# Nanobody mutations at the interface with a ThiS family protein

The target is a bacterial ThiS family protein.

Target sequence: MATVHFTSHLQSFVNSAPVEVAATTVGAALNSALDGKEQLRSYVMDEHGRLRRHIMVFIDGKIIDDRVNLSDSLTDTSEVYVMQALSGG

Starting nanobody (VHH), numbered sequentially along the chain: ELQLVESGGGLVQAGGSLTVSCAASGFTFSKSVMGWSRQAPGKERELVAAIGIGGNTAYADTVKGRFTISRDNAKNTLYLQMNSLKPEDTAMYYCAKLVFSGGIVTIYWGQGTQVTVSG

This is the structural model for those sequences.
């Protein structure tokens, strides 16, 4: 199963722990990982299911190719990182 | 030792162009996710462009179509070409290395290079 990780800023939301998912695309993985987490979903996704502009998604250190349809493929060992474009130190 | 050294900043007229560069050392550049962040006075630092290990890119909506991130893995150098510059692009621009480990993202920053857009 692939794993979806939320960054430390997103971890301030309740239920932001890493989620193992049986999805084969990044879009399906995000929908599964955000299921039942409506505050976090609203911060990550808009009402049309598109990533919000402040959100970046990486698969095994590679930026996703398809921000619109979220069609990038996953394997059973994929590590998906969801991060906010951040104010840093 | 990891070092990120930005250069190429300066004063430019609105509508103009500028390229900033980042010389990287102390890590395997070609296997790293790199990016450019900026911080305007009184604002939070924001990631405006990123480039992945495979060379694919992402941009903040505010700069998409005007900014181009690129990398030269042979020279360990990251670039940001900025076109159609606006006064709102005035900021300190930081080279960033993103490290994905242990369920977190750690970001290493350079010292920054100032870009000032007048007019």
């Amino acid at each position: 199963m692939a794993t979806v990780h939320f960054t430390s800023h997103l971890q301030s939301f309740v239920n932001s722990a890493p989620v193992e998912v049986a999805a084969t695309t990044v879009g399906a993985a995000l929908n599964s990982a955000l299921d039942g987490k409506e505050q976090l979903r609203s911060y990550v996704m808009d009402e049309h299911g598109r990533l919000r502009r402040h959100i970046m998604v990486f698969i095994d250190g590679k930026i996703i190719d398809d921000r619109v349809n979220l069609s990038d493929s996953l394997t059973d060992t994929s590590e998906v990182y969801v991060m906010q474009a951040l104010s840093g130190g | 030792e990891l070092q990120l050294v930005e250069s190429g900043g300066g004063l430019v007229q609105a509508g103009g162009s500028l390229t900033v560069s980042c010389a990287a050392s102390g890590f395997t550049f070609s296997k790293s996710v790199m990016g450019w962040s900026r911080q305007a006075p009184g604002k939070e630092r924001e990631l405006v462009a990123a480039i992945g290990i495979g060379g694919n890119t992402a941009y903040a909506d505010t700069v998409k179509g005007r900014f181009t991130i690129s990398r030269d893995n042979a020279k360990n150098t990251l670039y940001l070409q900025m076109n159609s510059l606006k006064p709102e692009d005035t900021a300190m621009y930081y080279c960033a290395k993103l490290v994905f480990s242990g369920g977190i993202v750690t970001i290493y920053w350079g010292q920054g290079t100032q870009v000032t857009v007048s007019g």

All structures and binding effects described here are computed, and none is measured.

## p.Ala58Thr/p.Val105Leu

In the starting binder, the first incumbent, framework Ala58 rests against target Ile63, and CDR3 Val105 against target Thr7 and Met83. With both replaced, the binder is predicted to end up binding worse. No reliable bound pose emerges. Both replacements are larger and may crowd the interface, but their effects cannot be separated.

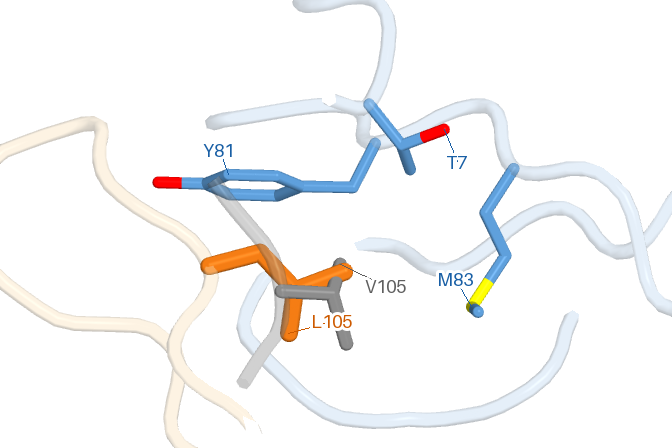
The p.Val105Leu site, with the old side chain in gray, the new one in orange and target Thr7, Tyr81 and Met83 in blue. Throughout, dashed lines are the polar contacts of just the one model drawn; some don't hold up in repeat predictions, and the text doesn't count them.

## p.Phe100Leu

Binder Phe100, in CDR3, lies against target Phe58 and Tyr81. Predicted affinity with leucine here is greatly improved, and the mutant becomes the incumbent. Leu100 keeps both aromatic partners, while binder Asp61 gains a salt bridge to target Arg53 and the binder's Ser101 backbone gains a hydrogen bond to target Tyr81. A smaller hydrophobic side chain may let the surfaces settle together more closely.

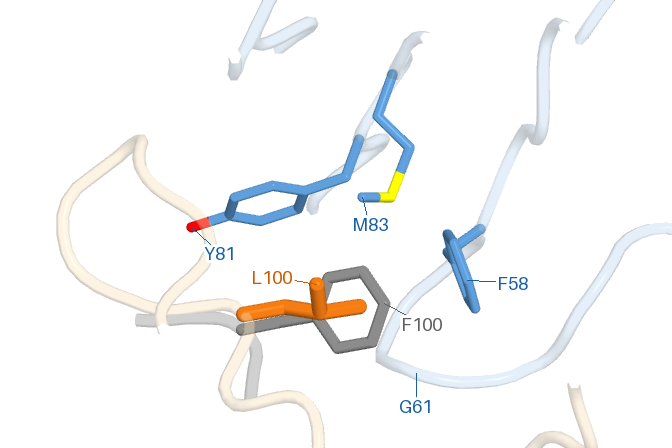
The p.Phe100Leu site with target Phe58, Gly61, Tyr81 and Met83.

## p.Ala50Gly

The methyl group of binder Ala50, in CDR2, contacts target Met56. The glycine mutant is predicted to associate far less readily than the incumbent and is discarded. It cannot be placed on the target with confidence. Removing the methyl probably leaves a gap beside the methionine and may loosen the binder's backbone.

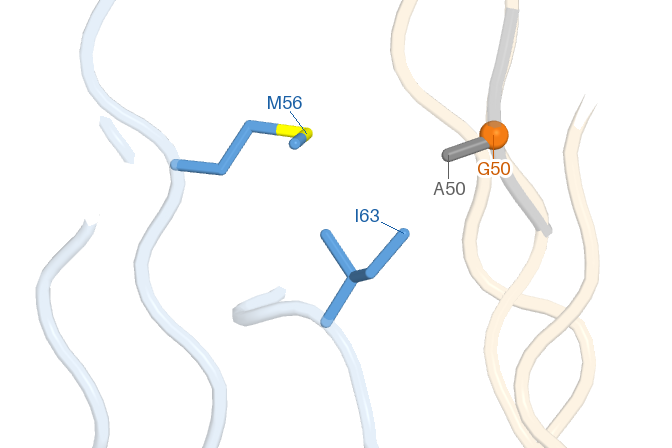
The p.Ala50Gly mutant laid onto the incumbent's pose, with target Met56 and Ile63.

## p.Ile53Ser

Binder Ile53, in CDR2, sits against target Gly61, and their backbones share a hydrogen bond. Serine here is expected to worsen binding greatly, so the incumbent stands. The bound arrangement becomes uncertain. Serine could make the same backbone bond, which suggests that isoleucine's nonpolar bulk helps hold the loop in place.

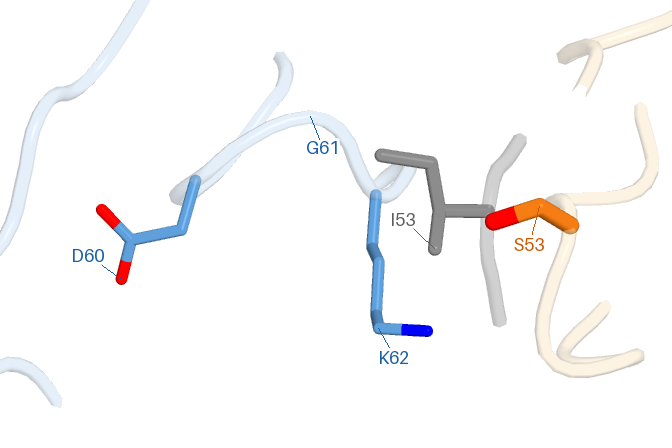
The p.Ile53Ser site with target Asp60, Gly61 and Lys62.

## p.Val105Asp

Binder Val105 covers target Thr7 and Met83. Set against the incumbent, the aspartate mutant has far inferior predicted binding and is dropped. No dependable pose is obtained. Burying a carboxylate beside methionine would probably cost hydration without providing a compensating charge partner.

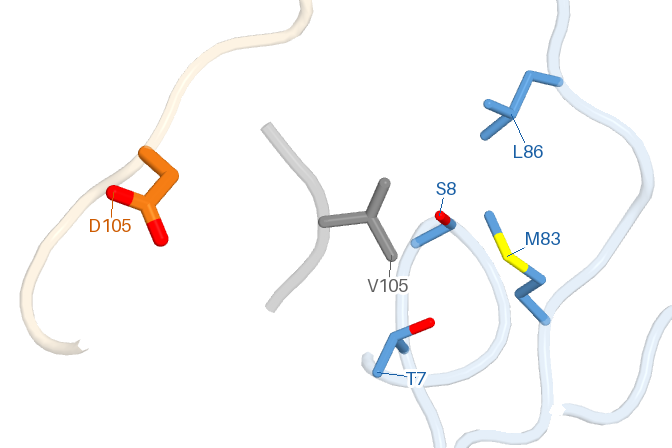
The p.Val105Asp mutant laid onto the incumbent's pose, with target Thr7, Ser8, Met83 and Leu86.

## p.Ala58Ile/p.Leu100Ile

Binder Ala58 contacts target Ile63, and binder Leu100 contacts target Phe58 and Tyr81. With isoleucine at both positions, modelled binding ends up far worse, and neither mutation is kept. The mutant has no well-defined pose. Added bulk at 58, branching next to the backbone at 100, or both may spoil the fit.

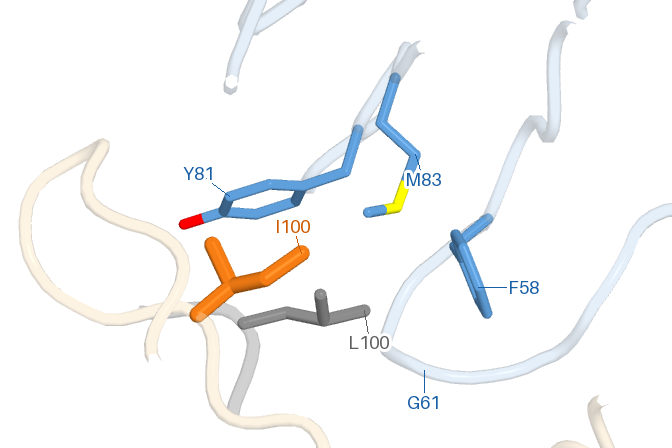
The p.Leu100Ile site of the double mutant laid onto the incumbent's pose, with target Phe58, Gly61, Tyr81 and Met83.

## p.Ile104Asp

Binder Ile104, in CDR3, only grazes target Thr7, Gln11 and Tyr81. Computed affinity with aspartate is improved, and this mutant becomes the incumbent. Asp104 sits against target Thr7 and Ser8 and hydrogen-bonds to both the backbone and side chain of that serine. This polar patch appears better served by a hydrogen-bond acceptor than by a loosely placed hydrocarbon.

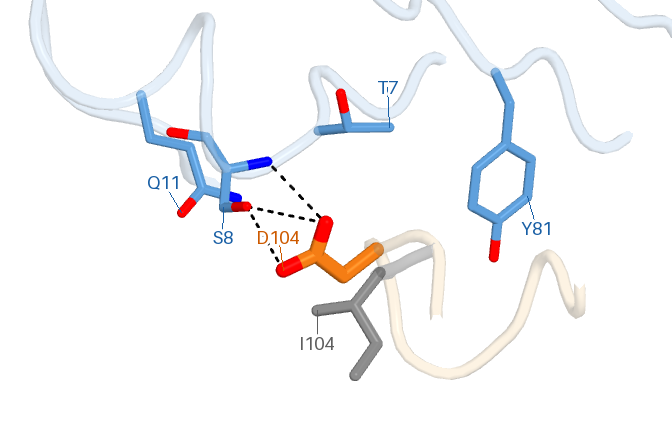
The p.Ile104Asp site with target Thr7, Ser8, Gln11 and Tyr81.

## p.Gly54Asp

Binder Gly54, in CDR2, makes no persistent contact with the target. The aspartate mutant is predicted to associate about as readily as the incumbent, which is retained. Asp54 meets target Lys62, and binder Ala58 gains firmer contact with target Ile63. No salt bridge to the lysine appears, and the added contact may be too exposed to water to matter.

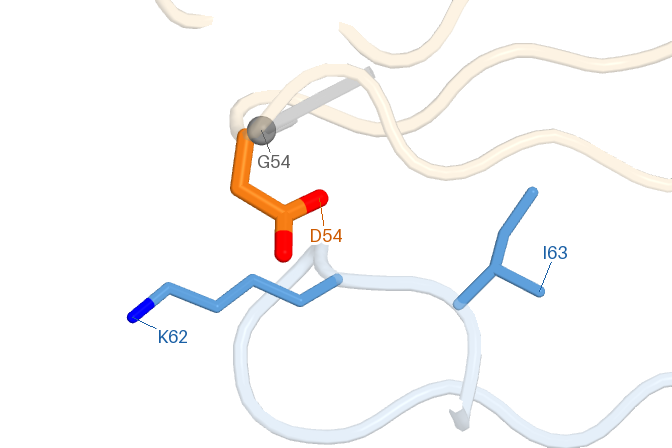
The p.Gly54Asp site with target Lys62 and Ile63.

## p.Ala58Gly

In the incumbent, Ala58 lightly brushes target Met56, Ile63 and Leu86. Glycine here is expected to weaken binding greatly and is not adopted. Gly58 retains only a faint contact with target Ile63. Elsewhere, binder Glu44 and Glu46 meet target Ser87 and Leu86, respectively, and binder Leu47 forms a backbone-to-backbone hydrogen bond with target Ala85. These additions may reflect a shifted, poorer seating once the methyl is gone.

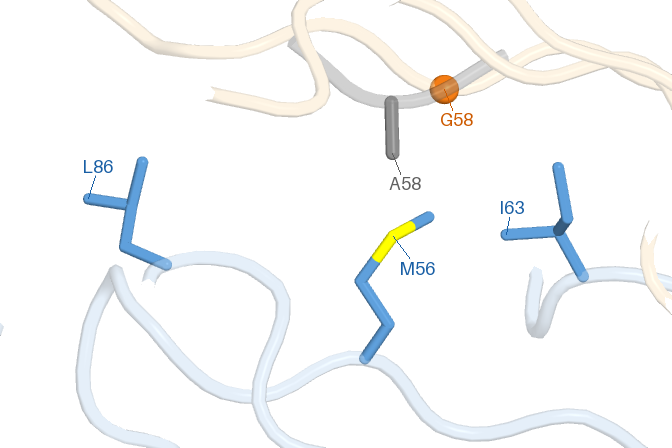
The p.Ala58Gly site with target Met56, Ile63 and Leu86.

## p.Ile53His

Binder Ile53 touches target Gly61 and Lys62 and keeps its backbone bond to that glycine. Compared with the incumbent, the histidine mutant shows far inferior computed binding and is set aside. His53 touches the same residues, but the bond to target Gly61 gives way to one with the backbone of target Asp60. As with serine, a more polar residue seems unable to support the original backbone pairing.

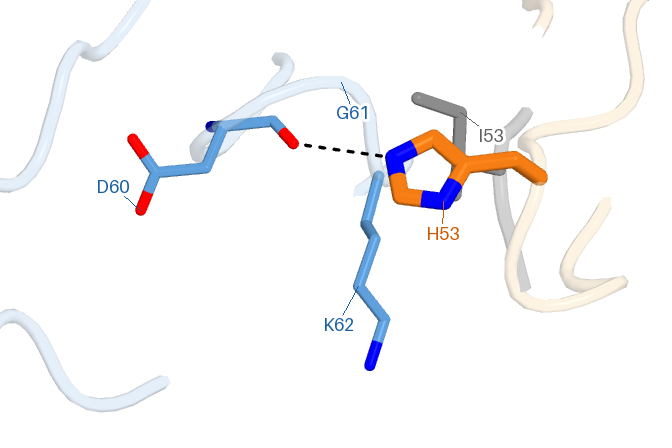
The p.Ile53His site with target Asp60, Gly61 and Lys62.

## p.Ser101Ala/p.Ile107Tyr

In the binder's CDR3, the Ser101 backbone hydrogen-bonds to target Tyr81, while Ile107 has no stable target partner. With both mutations, the binder is predicted to end up binding better and becomes the incumbent. Ala101 only skims target Tyr81, and Tyr107 just reaches target Met83. These slight contacts do not explain the gain, and neither mutation can be credited alone.

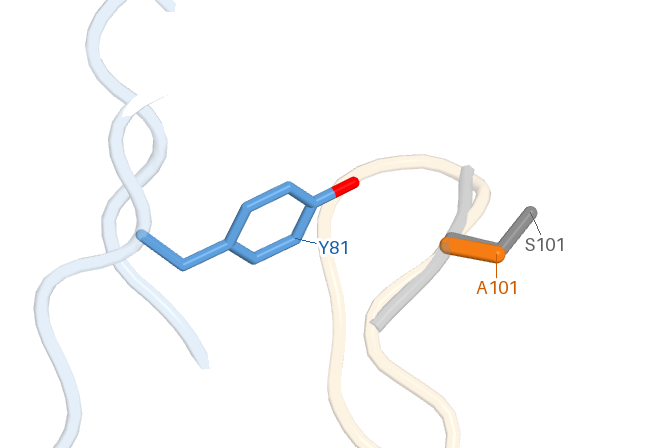
The p.Ser101Ala site with target Tyr81.

## p.Val33Leu

Binder Val33, in CDR1, fits against target Phe58 and Gly61. Predicted affinity with leucine is severely compromised, so valine stays. Leu33 keeps contact with target Phe58 but loses Gly61. The longer side chain probably fits poorly where compact valine can approach the target's backbone.

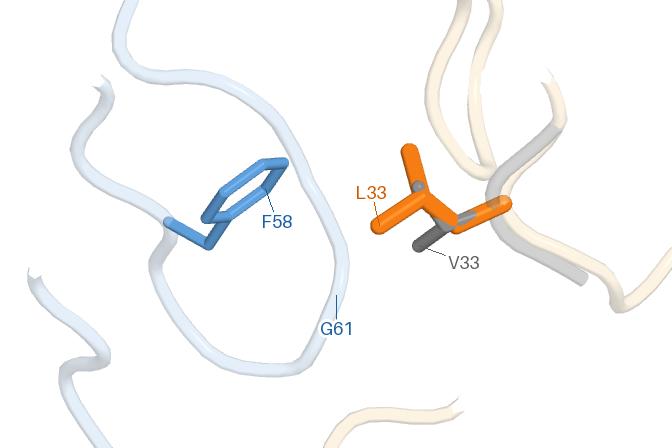
The p.Val33Leu site with target Phe58 and Gly61.

## p.Tyr107Ala

Binder Tyr107 makes only glancing contact with target Met83. The alanine mutant is modelled as associating far less readily, and the incumbent remains. Ala107 has no lasting target contact, but so small a difference hardly explains the loss. A large side chain here may instead support the conformation of CDR3.

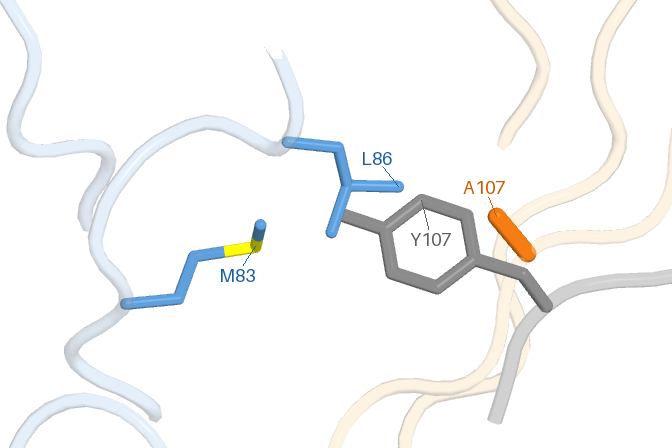
The p.Tyr107Ala site with target Met83 and Leu86.

## p.Gly103Gln

The backbone of binder Gly103, in CDR3, hydrogen-bonds to target Gln11 and Tyr81. Glutamine here is expected to worsen binding and is not retained. Gln103 keeps the bond to target Gln11 and reaches target Pro18, and the binder's Gly102 backbone bonds to target His5. However, the Tyr81 bond disappears, and binder Asp104 loses its contact with target Thr7 and its hydrogen bonds to target Ser8. Adding a side chain apparently reshapes the loop at its neighbour's expense.

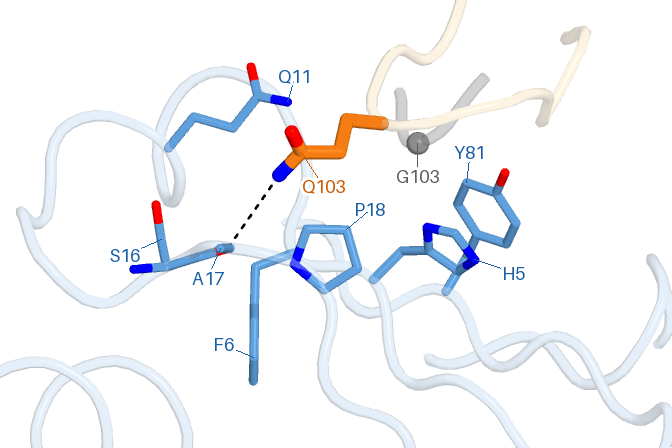
The p.Gly103Gln site with nearby target residues, including His5, Gln11, Pro18 and Tyr81.

## p.Leu100Ile

Binder Leu100 nestles against target Phe58 and Tyr81. Set against the incumbent, the isoleucine mutant has inferior predicted binding and is dropped. Ile100 keeps both partners, so the cause may be a subtler effect of branching. The larger loss with p.Ala58Ile/p.Leu100Ile hints that Ile58 also did harm, although that comparison involves a different incumbent.

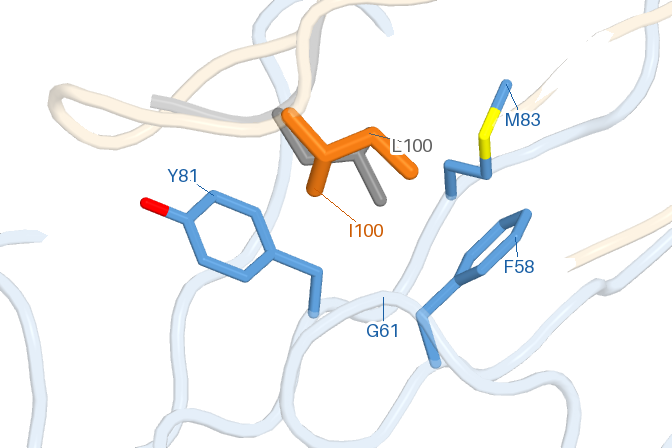
The p.Leu100Ile site with target Phe58, Gly61, Tyr81 and Met83.

## p.Asp104Ile/p.Thr106Glu

Binder Asp104 contacts target Thr7 and hydrogen-bonds to target Ser8, whereas Thr106, also in CDR3, has no consistent target contact. With this pair of mutations, computed binding ends up far worse, and the incumbent holds. Ile104 merely brushes target Thr7, Gln11 and Tyr81, and Glu106 finds no steady partner. Losing the serine bonds is a likely cause, given the earlier gain from Asp104 alone, but Glu106 may contribute.

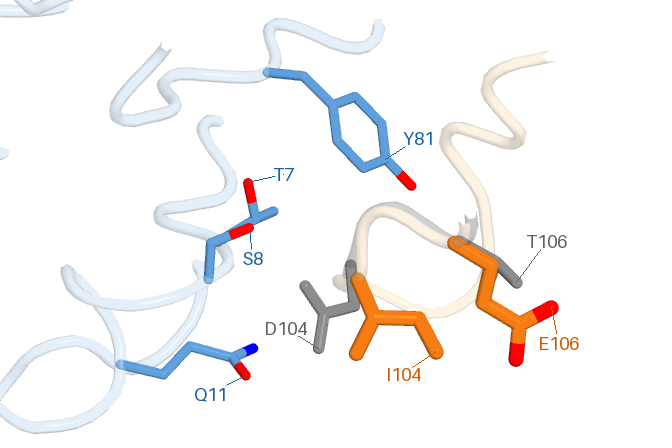
The p.Asp104Ile/p.Thr106Glu sites with target Thr7, Ser8, Gln11 and Tyr81.

## p.Gly103Ser

Binder Gly103 engages target Gln11 and Tyr81 through backbone hydrogen bonds. Predicted affinity with serine is compromised, and glycine stays. Ser103 bonds only to target Gln11, the binder's Gly102 backbone gains a bond to target His5, and binder Asp104 loses contact with target Thr7. The resemblance to the glutamine mutant suggests that even a small side chain disturbs this turn.

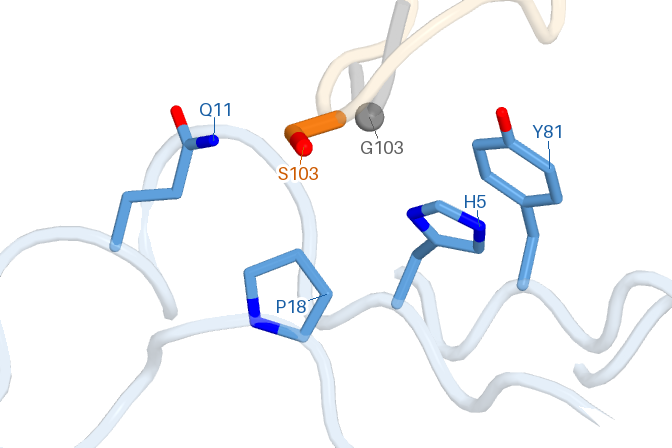
The p.Gly103Ser site with target His5, Gln11, Pro18 and Tyr81.

## p.Ile53His/p.Leu100Phe

Binder Ile53 touches target Gly61 and pairs with its backbone, while binder Leu100 meets target Phe58 and Tyr81. The double mutant is predicted to associate far less readily than the incumbent and is discarded. His53 still touches the glycine but loses the backbone bond, Phe100 adds contact with target Met83, and binder Asp104 loses its bond to the side chain of target Ser8. Each new residue is also disfavored in an earlier single comparison, so both probably contribute.

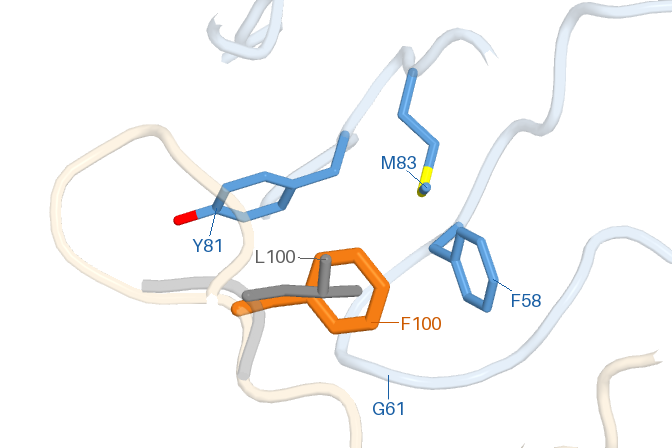
The p.Leu100Phe site with target Phe58, Gly61, Tyr81 and Met83.

## p.Phe100Leu/p.Ser101Ala/p.Ile104Asp/p.Ile107Tyr

The best design overall carries these four CDR3 mutations. It is predicted to bind far better than the starting nanobody, and its interface is modelled with confidence.

Final sequence: ELQLVESGGGLVQAGGSLTVSCAASGFTFSKSVMGWSRQAPGKERELVAAIGIGGNTAYADTVKGRFTISRDNAKNTLYLQMNSLKPEDTAMYYCAKLVLAGGDVTYYWGQGTQVTVSG

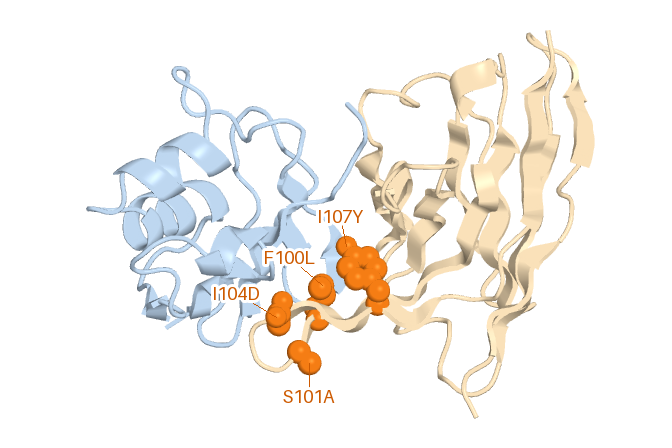
The whole final complex, with the target in pale blue, the binder in pale orange and the side chains that differ from the start as orange spheres.

## What the target wants from a binder

The predictions favor closely sized nonpolar side chains against the target's strands. Binder Leu100 suits target Phe58 and Tyr81 better than phenylalanine or isoleucine does. Valine suits binder position 33, against target Phe58 and Gly61, and position 105, against target Thr7 and Met83. Alanine is favored at binder positions 50 and 58, facing target Met56 and Ile63, respectively.

The favored polar contacts surround this patch. Binder Ile53 pairs with the backbone of target Gly61, binder Gly103 offers its backbone to target Gln11 and Tyr81, and binder Asp104 hydrogen-bonds to target Ser8. Binder Asn56 bonds to the backbone of target Ile63, and binder Asp61 forms a salt bridge with target Arg53, although neither is tested by mutation. Tyrosine is strongly preferred to alanine at binder position 107 despite little direct contact.

On the binder, the predictions disfavor glycine at 50 or 58, serine or histidine at 53, a longer side chain at 33, an added side chain at 103 and a negative charge at 105. They favor preserving the close nonpolar fit and its surrounding hydrogen bonds over gaining extra contacts that disturb them.